User: The target is a phasin domain-containing protein.

Target sequence: MTNSVDFQKPFEAMQTLMNIQVAAITKSVEQQKKTGEELAAFFKVEVEKAKELKSPEDLIKFNVDTNTALFELLKGQGEAFTAIATEARDAATSEFSKLSK

Starting nanobody, numbered sequentially along the chain: EVQVVESGGGLVQPGGSLRLSCAASGFSPDYIVAMMAWYRQAPGNQHERVAIISSSGSTSYRDSVKGRFTISRDNAKNTGYLQMNSLKSEDTAVYYCATALVDRGGGPVVDPYWGQGTQVTVSS

In silico complex, binder last:
Amino acid sequence: MTNSVDFQKPFEAMQTLMNIQVAAITKSVEQQKKTGEELAAFFKVEVEKAKELKSPEDLIKFNVDTNTALFELLKGQGEAFTAIATEARDAATSEFSKLSK
Amino acid sequence: EVQVVESGGGLVQPGGSLRLSCAASGFSPDYIVAMMAWYRQAPGNQHERVAIISSSGSTSYRDSVKGRFTISRDNAKNTGYLQMNSLKSEDTAVYYCATALVDRGGGPVVDPYWGQGTQVTVSS
Repeated sequence: MTNSVDFQKPFEAMQTLMNIQVAAITKSVEQQKKTGEELAAFFKVEVEKAKELKSPEDLIKFNVDTNTALFELLKGQGEAFTAIATEARDAATSEFSKLSK
Repeated sequence: EVQVVESGGGLVQPGGSLRLSCAASGFSPDYIVAMMAWYRQAPGNQHERVAIISSSGSTSYRDSVKGRFTISRDNAKNTGYLQMNSLKSEDTAVYYCATALVDRGGGPVVDPYWGQGTQVTVSS
């Protein structure tokens, strides 16, 4: 069975690699939707608080604080996308390692 | 009707700990809590954001509380938590929870709901 099994292994690994990519794309699309919802919710809360401010100095400080929080949320979202890509790369590397062994 | 209820406030010595809870209820399963945030207001001061947590778990903290406070959430219970450690007298304030909802089916984010506040007092 050695010769026919050798050809079968690369074909099955290719199918598995394709499925890994489809899963990563699906997770990325879901993450992008979550990102949009989270940012919209963040700004909805911030706009409500901005309406309570009465002086230009308070508004400037508020804008600085808001931009800081926005940056931290965007960084967290970027880390989530990176984790999806890393998971897919690790899974693909594991499948390719099986072909070499 | 949508309700947001804070709990867990109280009187504590400097260096002590408290855990605040924020429970959101009264909305259909078509909505999710996209964000929970804690704000605080001390007498004579403006409201200031303390911590936020998104539905995916991303967080942001005010610099003066980083390393001392931890925000978390239990999505199944629509409840958020603020673990406050190493409390200082300057942490004395009324703490308010804000909850922002989004419709799973699409549409604009609903205006946020606020609780009535829970008093935290750190006395030396």

All structures and outcomes here are computed predictions, untested by experiment.

What happens with S54->H and T59->W, both in the binder's CDR2?

Advisor: This mutant is disfavored by the calculation, so the starting design remains the incumbent, the best design so far. Neither can be placed reliably on the target, which leaves no contacts to explain why the two larger side chains fare worse.

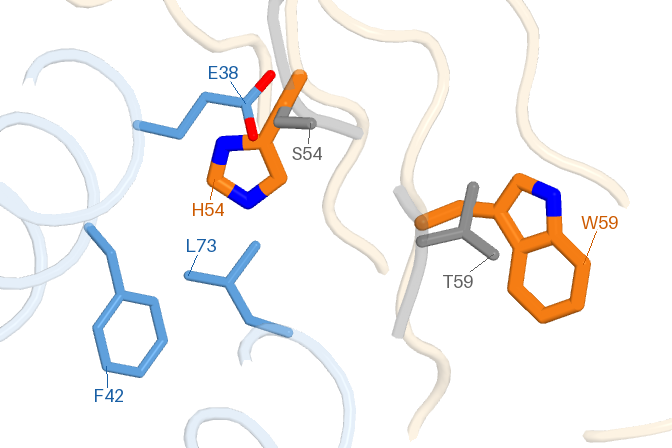
S54->H and T59->W near target E38, F42 and L73, with old side chains in gray, new ones in orange and target residues in blue. Dashes in these pictures mark polar contacts in a single prediction; the text counts only contacts that most of the models share.

User: What about S54->D with S60->R, also in CDR2?

Advisor: The pair is predicted to be deleterious and is dropped. Two small polar residues become charged, and the nanobody still has no well-defined position on the target. The effects of the two changes cannot be separated.

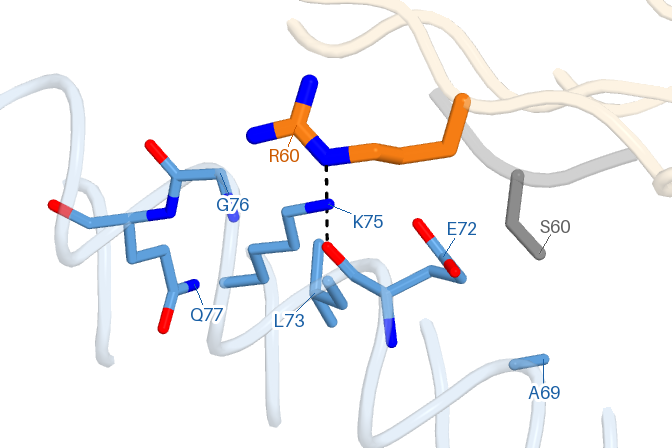
S60->R beside target A69, E72, L73, K75, G76 and Q77.

User: And S58->I alone, in the same loop?

Advisor: The calculation favors it, and this mutant becomes the incumbent. Where the serine version has no reliable placement, the nanobody now settles with I58 against L73, G76 and Q77 on a target helix. Glycine has no side chain, so target G76 probably leaves a shallow hollow beside L73 that a branched hydrophobic residue can fill.

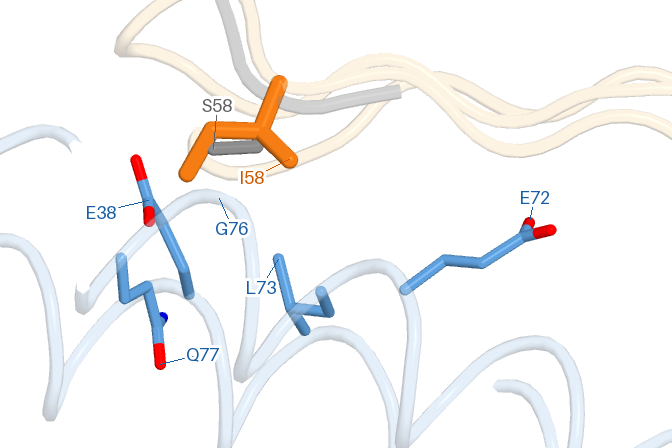
S58->I with target E38, E72, L73, G76 and Q77.

User: From there, how does I58->L do together with D111->N in CDR3?

Advisor: It is predicted to be deleterious, so the binder keeps I58 and D111. Leucine still meets target G76 and Q77 but misses L73. Binder D111 has a salt bridge to target K44 and sits near the like-charged E48; asparagine removes that repulsion but leaves only a hydrogen bond to K44. Binder S55 also loses a hydrogen bond to target E38. New packing on target L53 and V45 apparently fails to compensate, and either change could be responsible.

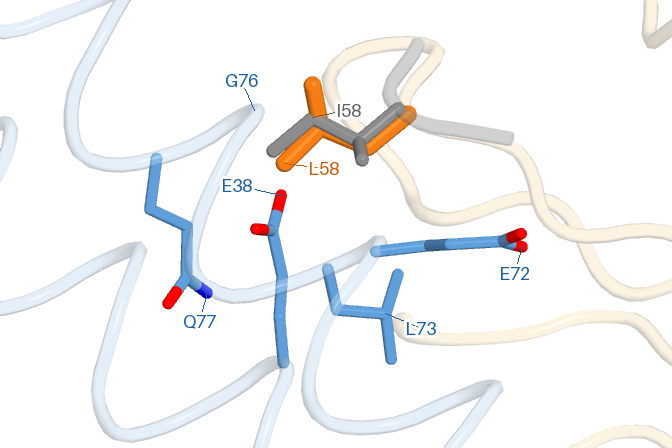
I58->L among target E38, E72, L73, G76 and Q77.

User: What does P112->A in CDR3 do?

Advisor: This change is predicted to be beneficial and joins the incumbent. Proline rests against target K44, V45 and E48, whereas alanine only grazes them. Elsewhere, binder A34 gains contact with target E37, and binder H47 meets target L53 and hydrogen-bonds to the backbone of K49, while binder R104 and V109 give up contacts. Removing the rigid proline ring may let the nanobody seat itself better overall, despite less local packing.

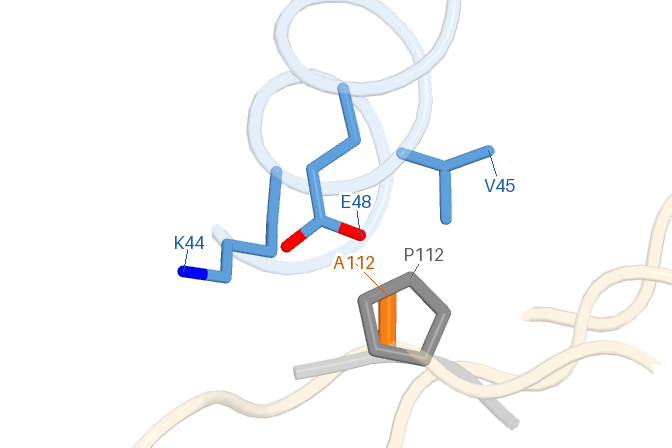
P112->A next to target K44, V45 and E48.

User: How about S54->K in CDR2?

Advisor: The calculation strongly disfavors it. In the incumbent, S54 touches target E38 and hydrogen-bonds to it; with lysine, no dependable binding arrangement emerges. A positive charge near glutamate looks attractive, but this long, charged side chain may not be accommodated so close to the hydrophobic target L73.

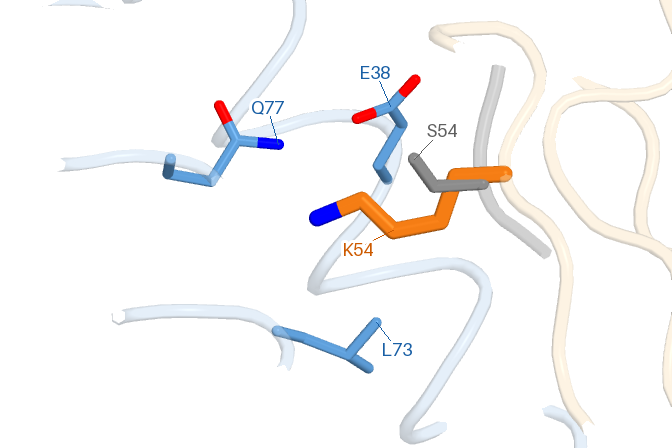
S54->K with target E38, L73 and Q77.

User: And A34->W in CDR1?

Advisor: That is predicted to be highly deleterious. Binder A34 lies against target E37, and the tryptophan mutant can no longer be placed with confidence. A space that suits a methyl group probably cannot take an indole ring.

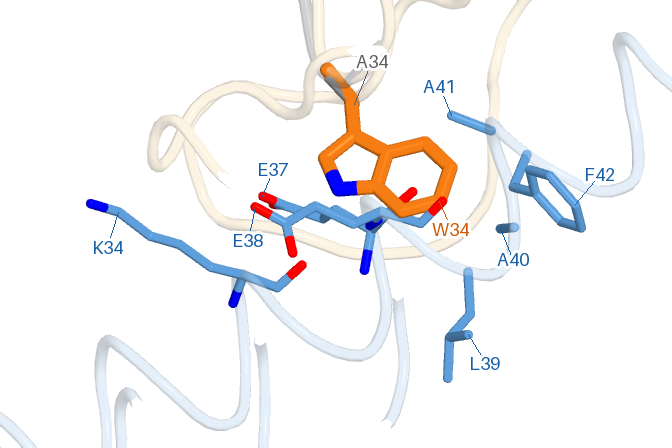
A34->W, overlaid on the earlier design's pose, with target K34, E37, E38, L39, A40, A41 and F42.

User: What is the result of S60->H in CDR2?

Advisor: It is disfavored by the calculation. Serine contacts target A69 and E72 and hydrogen-bonds to E72. Histidine extends the packing to target T68 but loses that bond, and the salt bridge from binder K66 to target E72 goes too. These polar interactions seem to be worth more than the added surface.

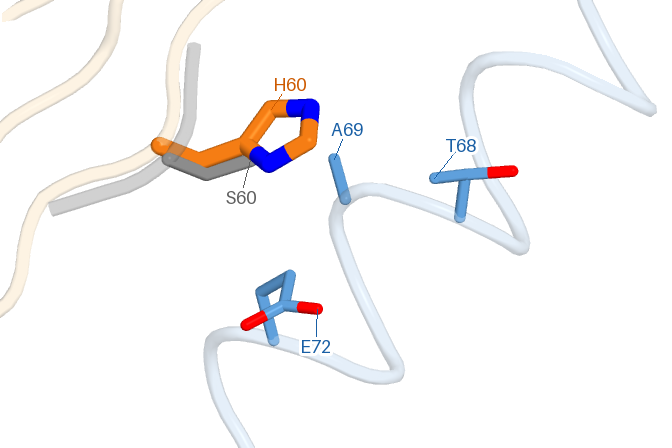
S60->H alongside target T68, A69 and E72.

User: And the same substitution earlier in the loop, S55->H?

Advisor: This one is strongly disfavored. Binder S55 hydrogen-bonds to target E38 through both backbone and side chain, and histidine keeps only the backbone bond. Target E37 also loses its packing with binder A34 and its salt bridge with binder R104, although R104 gains a backbone hydrogen bond to target K33. The ring probably cannot mimic the short hydroxyl and disturbs its neighbors.

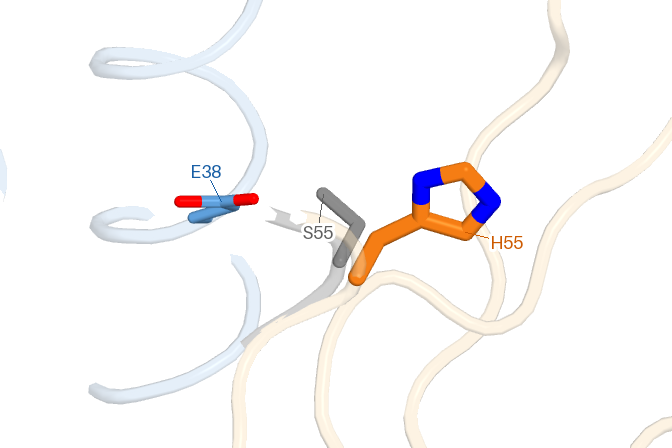
S55->H beside target E38.

User: How does M35->F in CDR1 fare?

Advisor: A large deleterious effect is predicted. Binder M35 sits against target F42, and with phenylalanine the complex has no clear arrangement. Both side chains are hydrophobic, so shape is the likely issue: methionine can bend into a space that a rigid ring cannot.

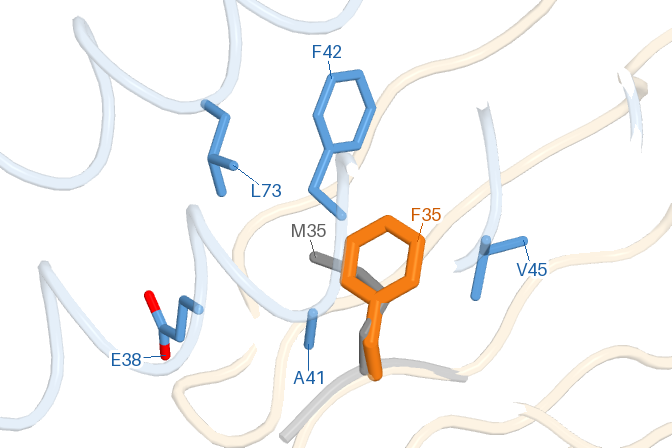
M35->F amid target E38, A41, F42, V45 and L73.

User: What if the binder takes I58->S, with A112 in place?

Advisor: The reversion is strongly disfavored by the calculation, and I58 stays. Without isoleucine against target L73, G76 and Q77, the placement becomes uncertain again. A112 evidently cannot make up for that packing.

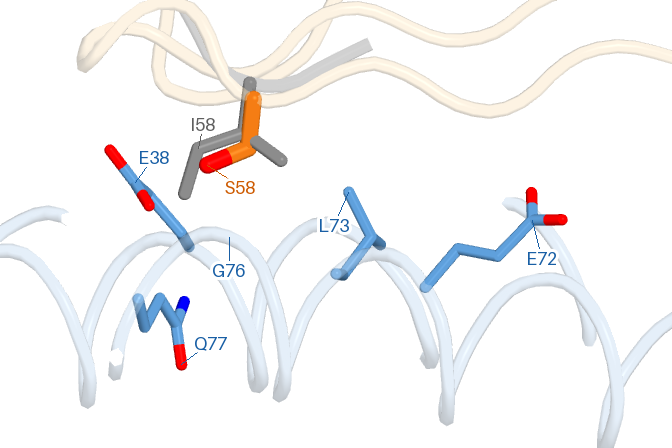
I58->S with target E38, E72, L73, G76 and Q77.

User: What about S28->T in CDR1 combined with S54->L in CDR2?

Advisor: Together they are predicted to be beneficial, and both enter the incumbent. Binder position 28 has no consistent target contact before or after. L54 gives up serine's hydrogen bond to target E38 but still lies against it and also reaches target L73, as binder I52 now does. Against that, binder A34 and S60 lose packing on target E37 and A69 respectively, and binder D63 approaches the like-charged target E72. Better hydrophobic cover of L73 is a plausible reason for the gain, but this mutant isolates neither change.

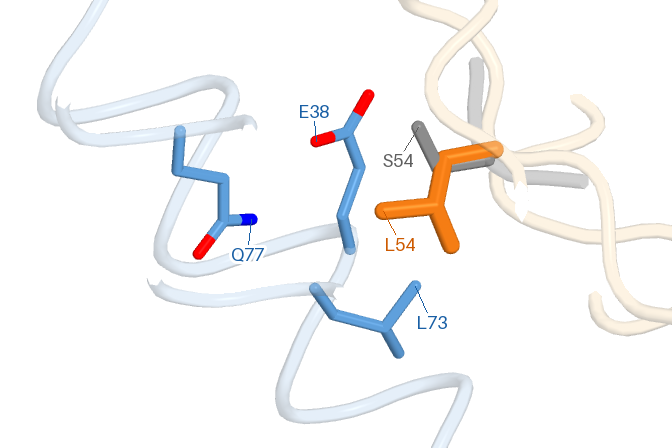
S54->L near target E38, L73 and Q77.

User: And S60->G in CDR2?

Advisor: The calculation disfavors it. Binder S60 touches and hydrogen-bonds to target E72, which glycine hardly reaches. Binder Q46 also loses its hydrogen bond to target D58, although binder D63 moves clear of E72. Since both a larger and a smaller residue do worse here, the serine hydroxyl probably matters.

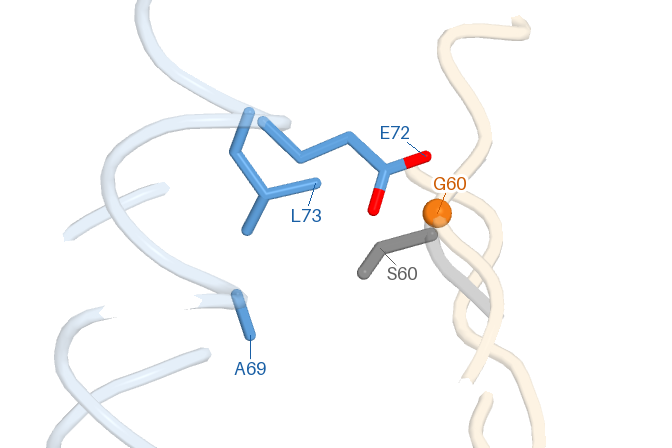
S60->G with target A69, E72 and L73.

User: What happens with L54->S and A112->P together?

Advisor: Restoring these two starting residues is predicted to be deleterious, so L54 and A112 remain. Serine regains its hydrogen bond to target E38 but leaves L73, and proline again presses on target K44, V45 and E48. Among other shifts, binder M35 loses target A41 and V45, and binder H47 trades its bond to the target K49 backbone for one to target E52. This agrees with the earlier gains without showing which reversion costs more.

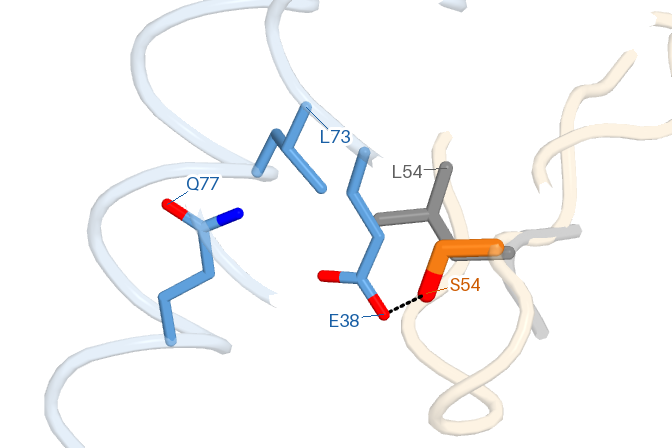
L54->S beside target E38, L73 and Q77.

User: How does L54->T compare?

Advisor: It is predicted to be neutral, and the incumbent keeps leucine. Threonine loses target L73 but hydrogen-bonds to E38 while staying packed against it. Binder I52 also leaves L73 and binder S55 loses its backbone bond to E38, while binder A34, S56 and R104 gain contacts with target E37, Q31 and E30 respectively. The gains appear to balance the losses, so reaching L73 from this position is not essential.

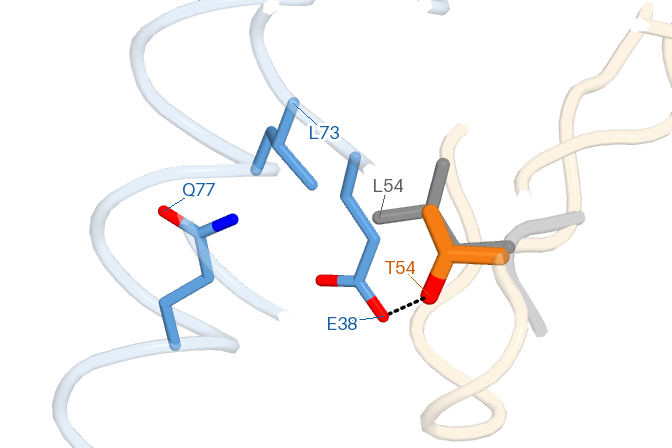
L54->T with target E38, L73 and Q77.

User: What about I32->R in CDR1 along with I58->S in CDR2?

Advisor: This mutant is heavily disfavored by the calculation. Binder I32 has no lasting target contact, whereas arginine forms a salt bridge with target E37. Binder S58 hydrogen-bonds to target Q77 in place of isoleucine's packing across L73, G76 and Q77. Given the earlier result for I58->S, that loss could account for the drop, leaving arginine's own effect unknown.

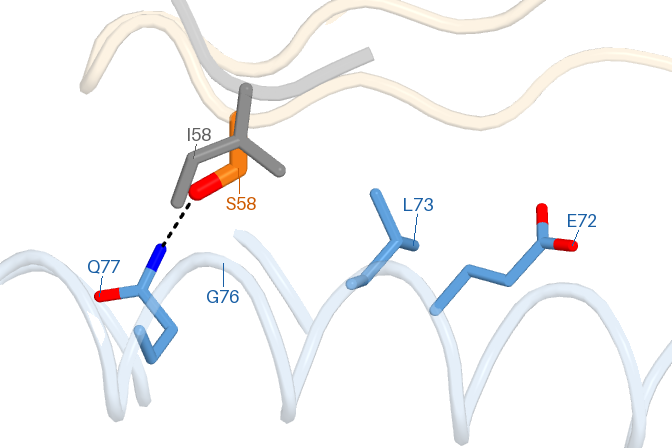
I58->S near target E72, L73, G76 and Q77.

User: And S56->W in CDR2?

Advisor: The prediction is strongly deleterious. Binder S56 touches target K34 and hydrogen-bonds to target E38 through its backbone and hydroxyl. Tryptophan retains only the K34 contact. Farther away, binder V109 replaces V110 against target A40 and A41, and binder Q46 loses its bond to target D58. As at binder position 55, a bulky ring seems to disrupt the hydrogen bonding around E38.

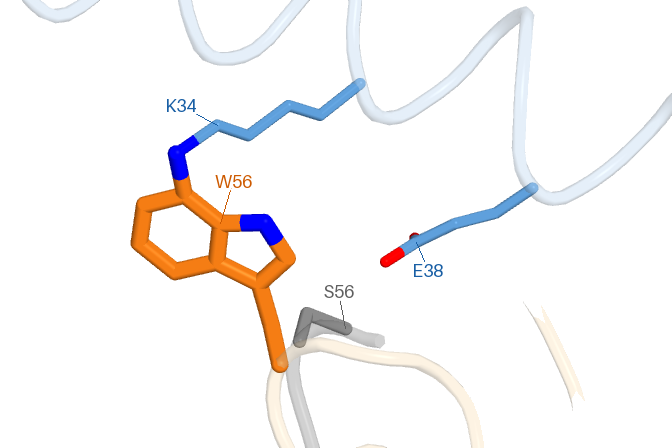
S56->W next to target K34 and E38.

User: What does I58->S do by itself, now that the binder has T28 and L54?

Advisor: It is again strongly disfavored. The nanobody keeps a defined position this time, but serine only brushes target L73, G76 and Q77. In CDR3, binder A98, V102 and V110 lose packing on target V45, E37 and A40 respectively, while some contacts form elsewhere. Serine is probably too small to cover the patch, even with L54 nearby.

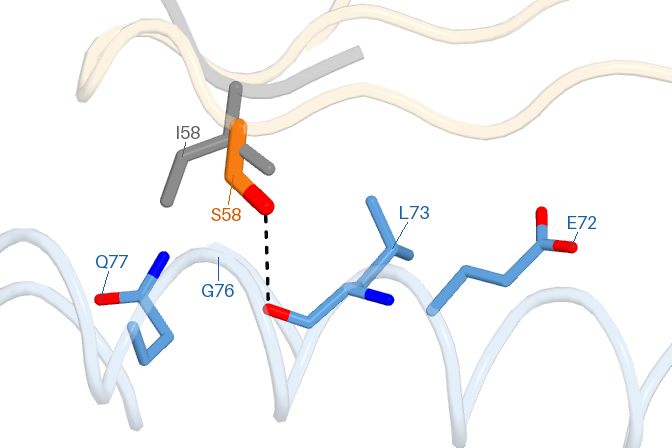
I58->S alongside target E72, L73, G76 and Q77.

User: And I52->V in CDR2?

Advisor: The calculation finds it about neutral, so I52 stays. Valine contacts target F42 and L73 just as isoleucine does, and binder R49 and S60 gain packing on target E46 and A69 respectively. The site appears to tolerate a branched hydrophobic side chain one carbon smaller.

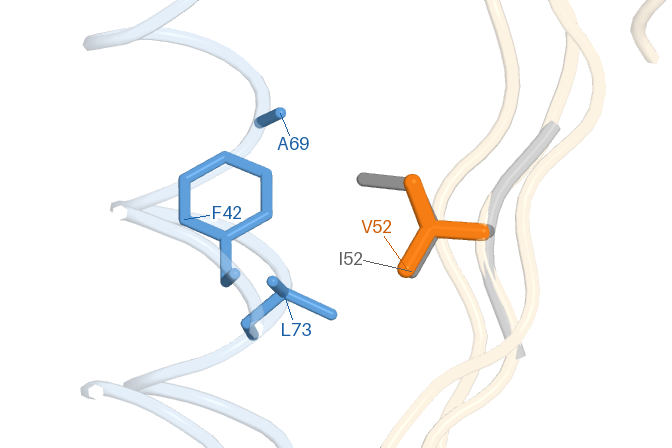
I52->V with target F42, A69 and L73.

User: Which design is best overall, and what does this target want from a binder?

Advisor: The best carries S28->T, S54->L, S58->I and P112->A. The calculation strongly favors it over the start, with moderate confidence in its interface.

Final sequence: EVQVVESGGGLVQPGGSLRLSCAASGFTPDYIVAMMAWYRQAPGNQHERVAIILSSGITSYRDSVKGRFTISRDNAKNTGYLQMNSLKSEDTAVYYCATALVDRGGGPVVDAYWGQGTQVTVSS

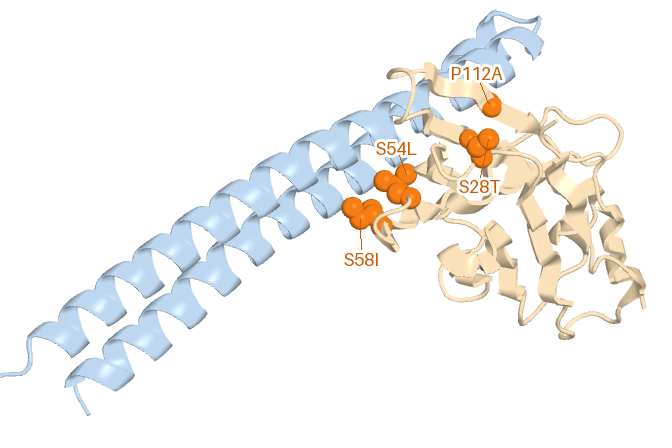
The whole final complex, with the target in pale blue, the binder in pale orange and side chains that differ from the start as orange spheres.

The predictions favor hydrophobic cover of the helical surface around target F42, L73 and G76. The clearest preference is isoleucine at binder position 58, where serine does much worse. Binder position 52 accepts isoleucine or valine, position 54 accepts leucine or threonine but not lysine, and position 35 prefers flexible methionine to phenylalanine.

Beside that patch, they favor small hydrogen-bond donors facing glutamates: binder S55 and S56 for target E38, and binder S60 for target E72. In CDR3, alanine is preferred to proline at 112. The modelled interface also includes binder A98, A100 and V110 along target A40 to V45, and salt bridges from binder framework residues R49, R62 and K66 to target E46, D65 and E72 respectively, though no mutant tests those positions.

The predictions argue against bulky rings at binder positions 34, 35, 55 and 56, against removing the hydroxyl at 60, and against giving up the hydrophobic packing at 58.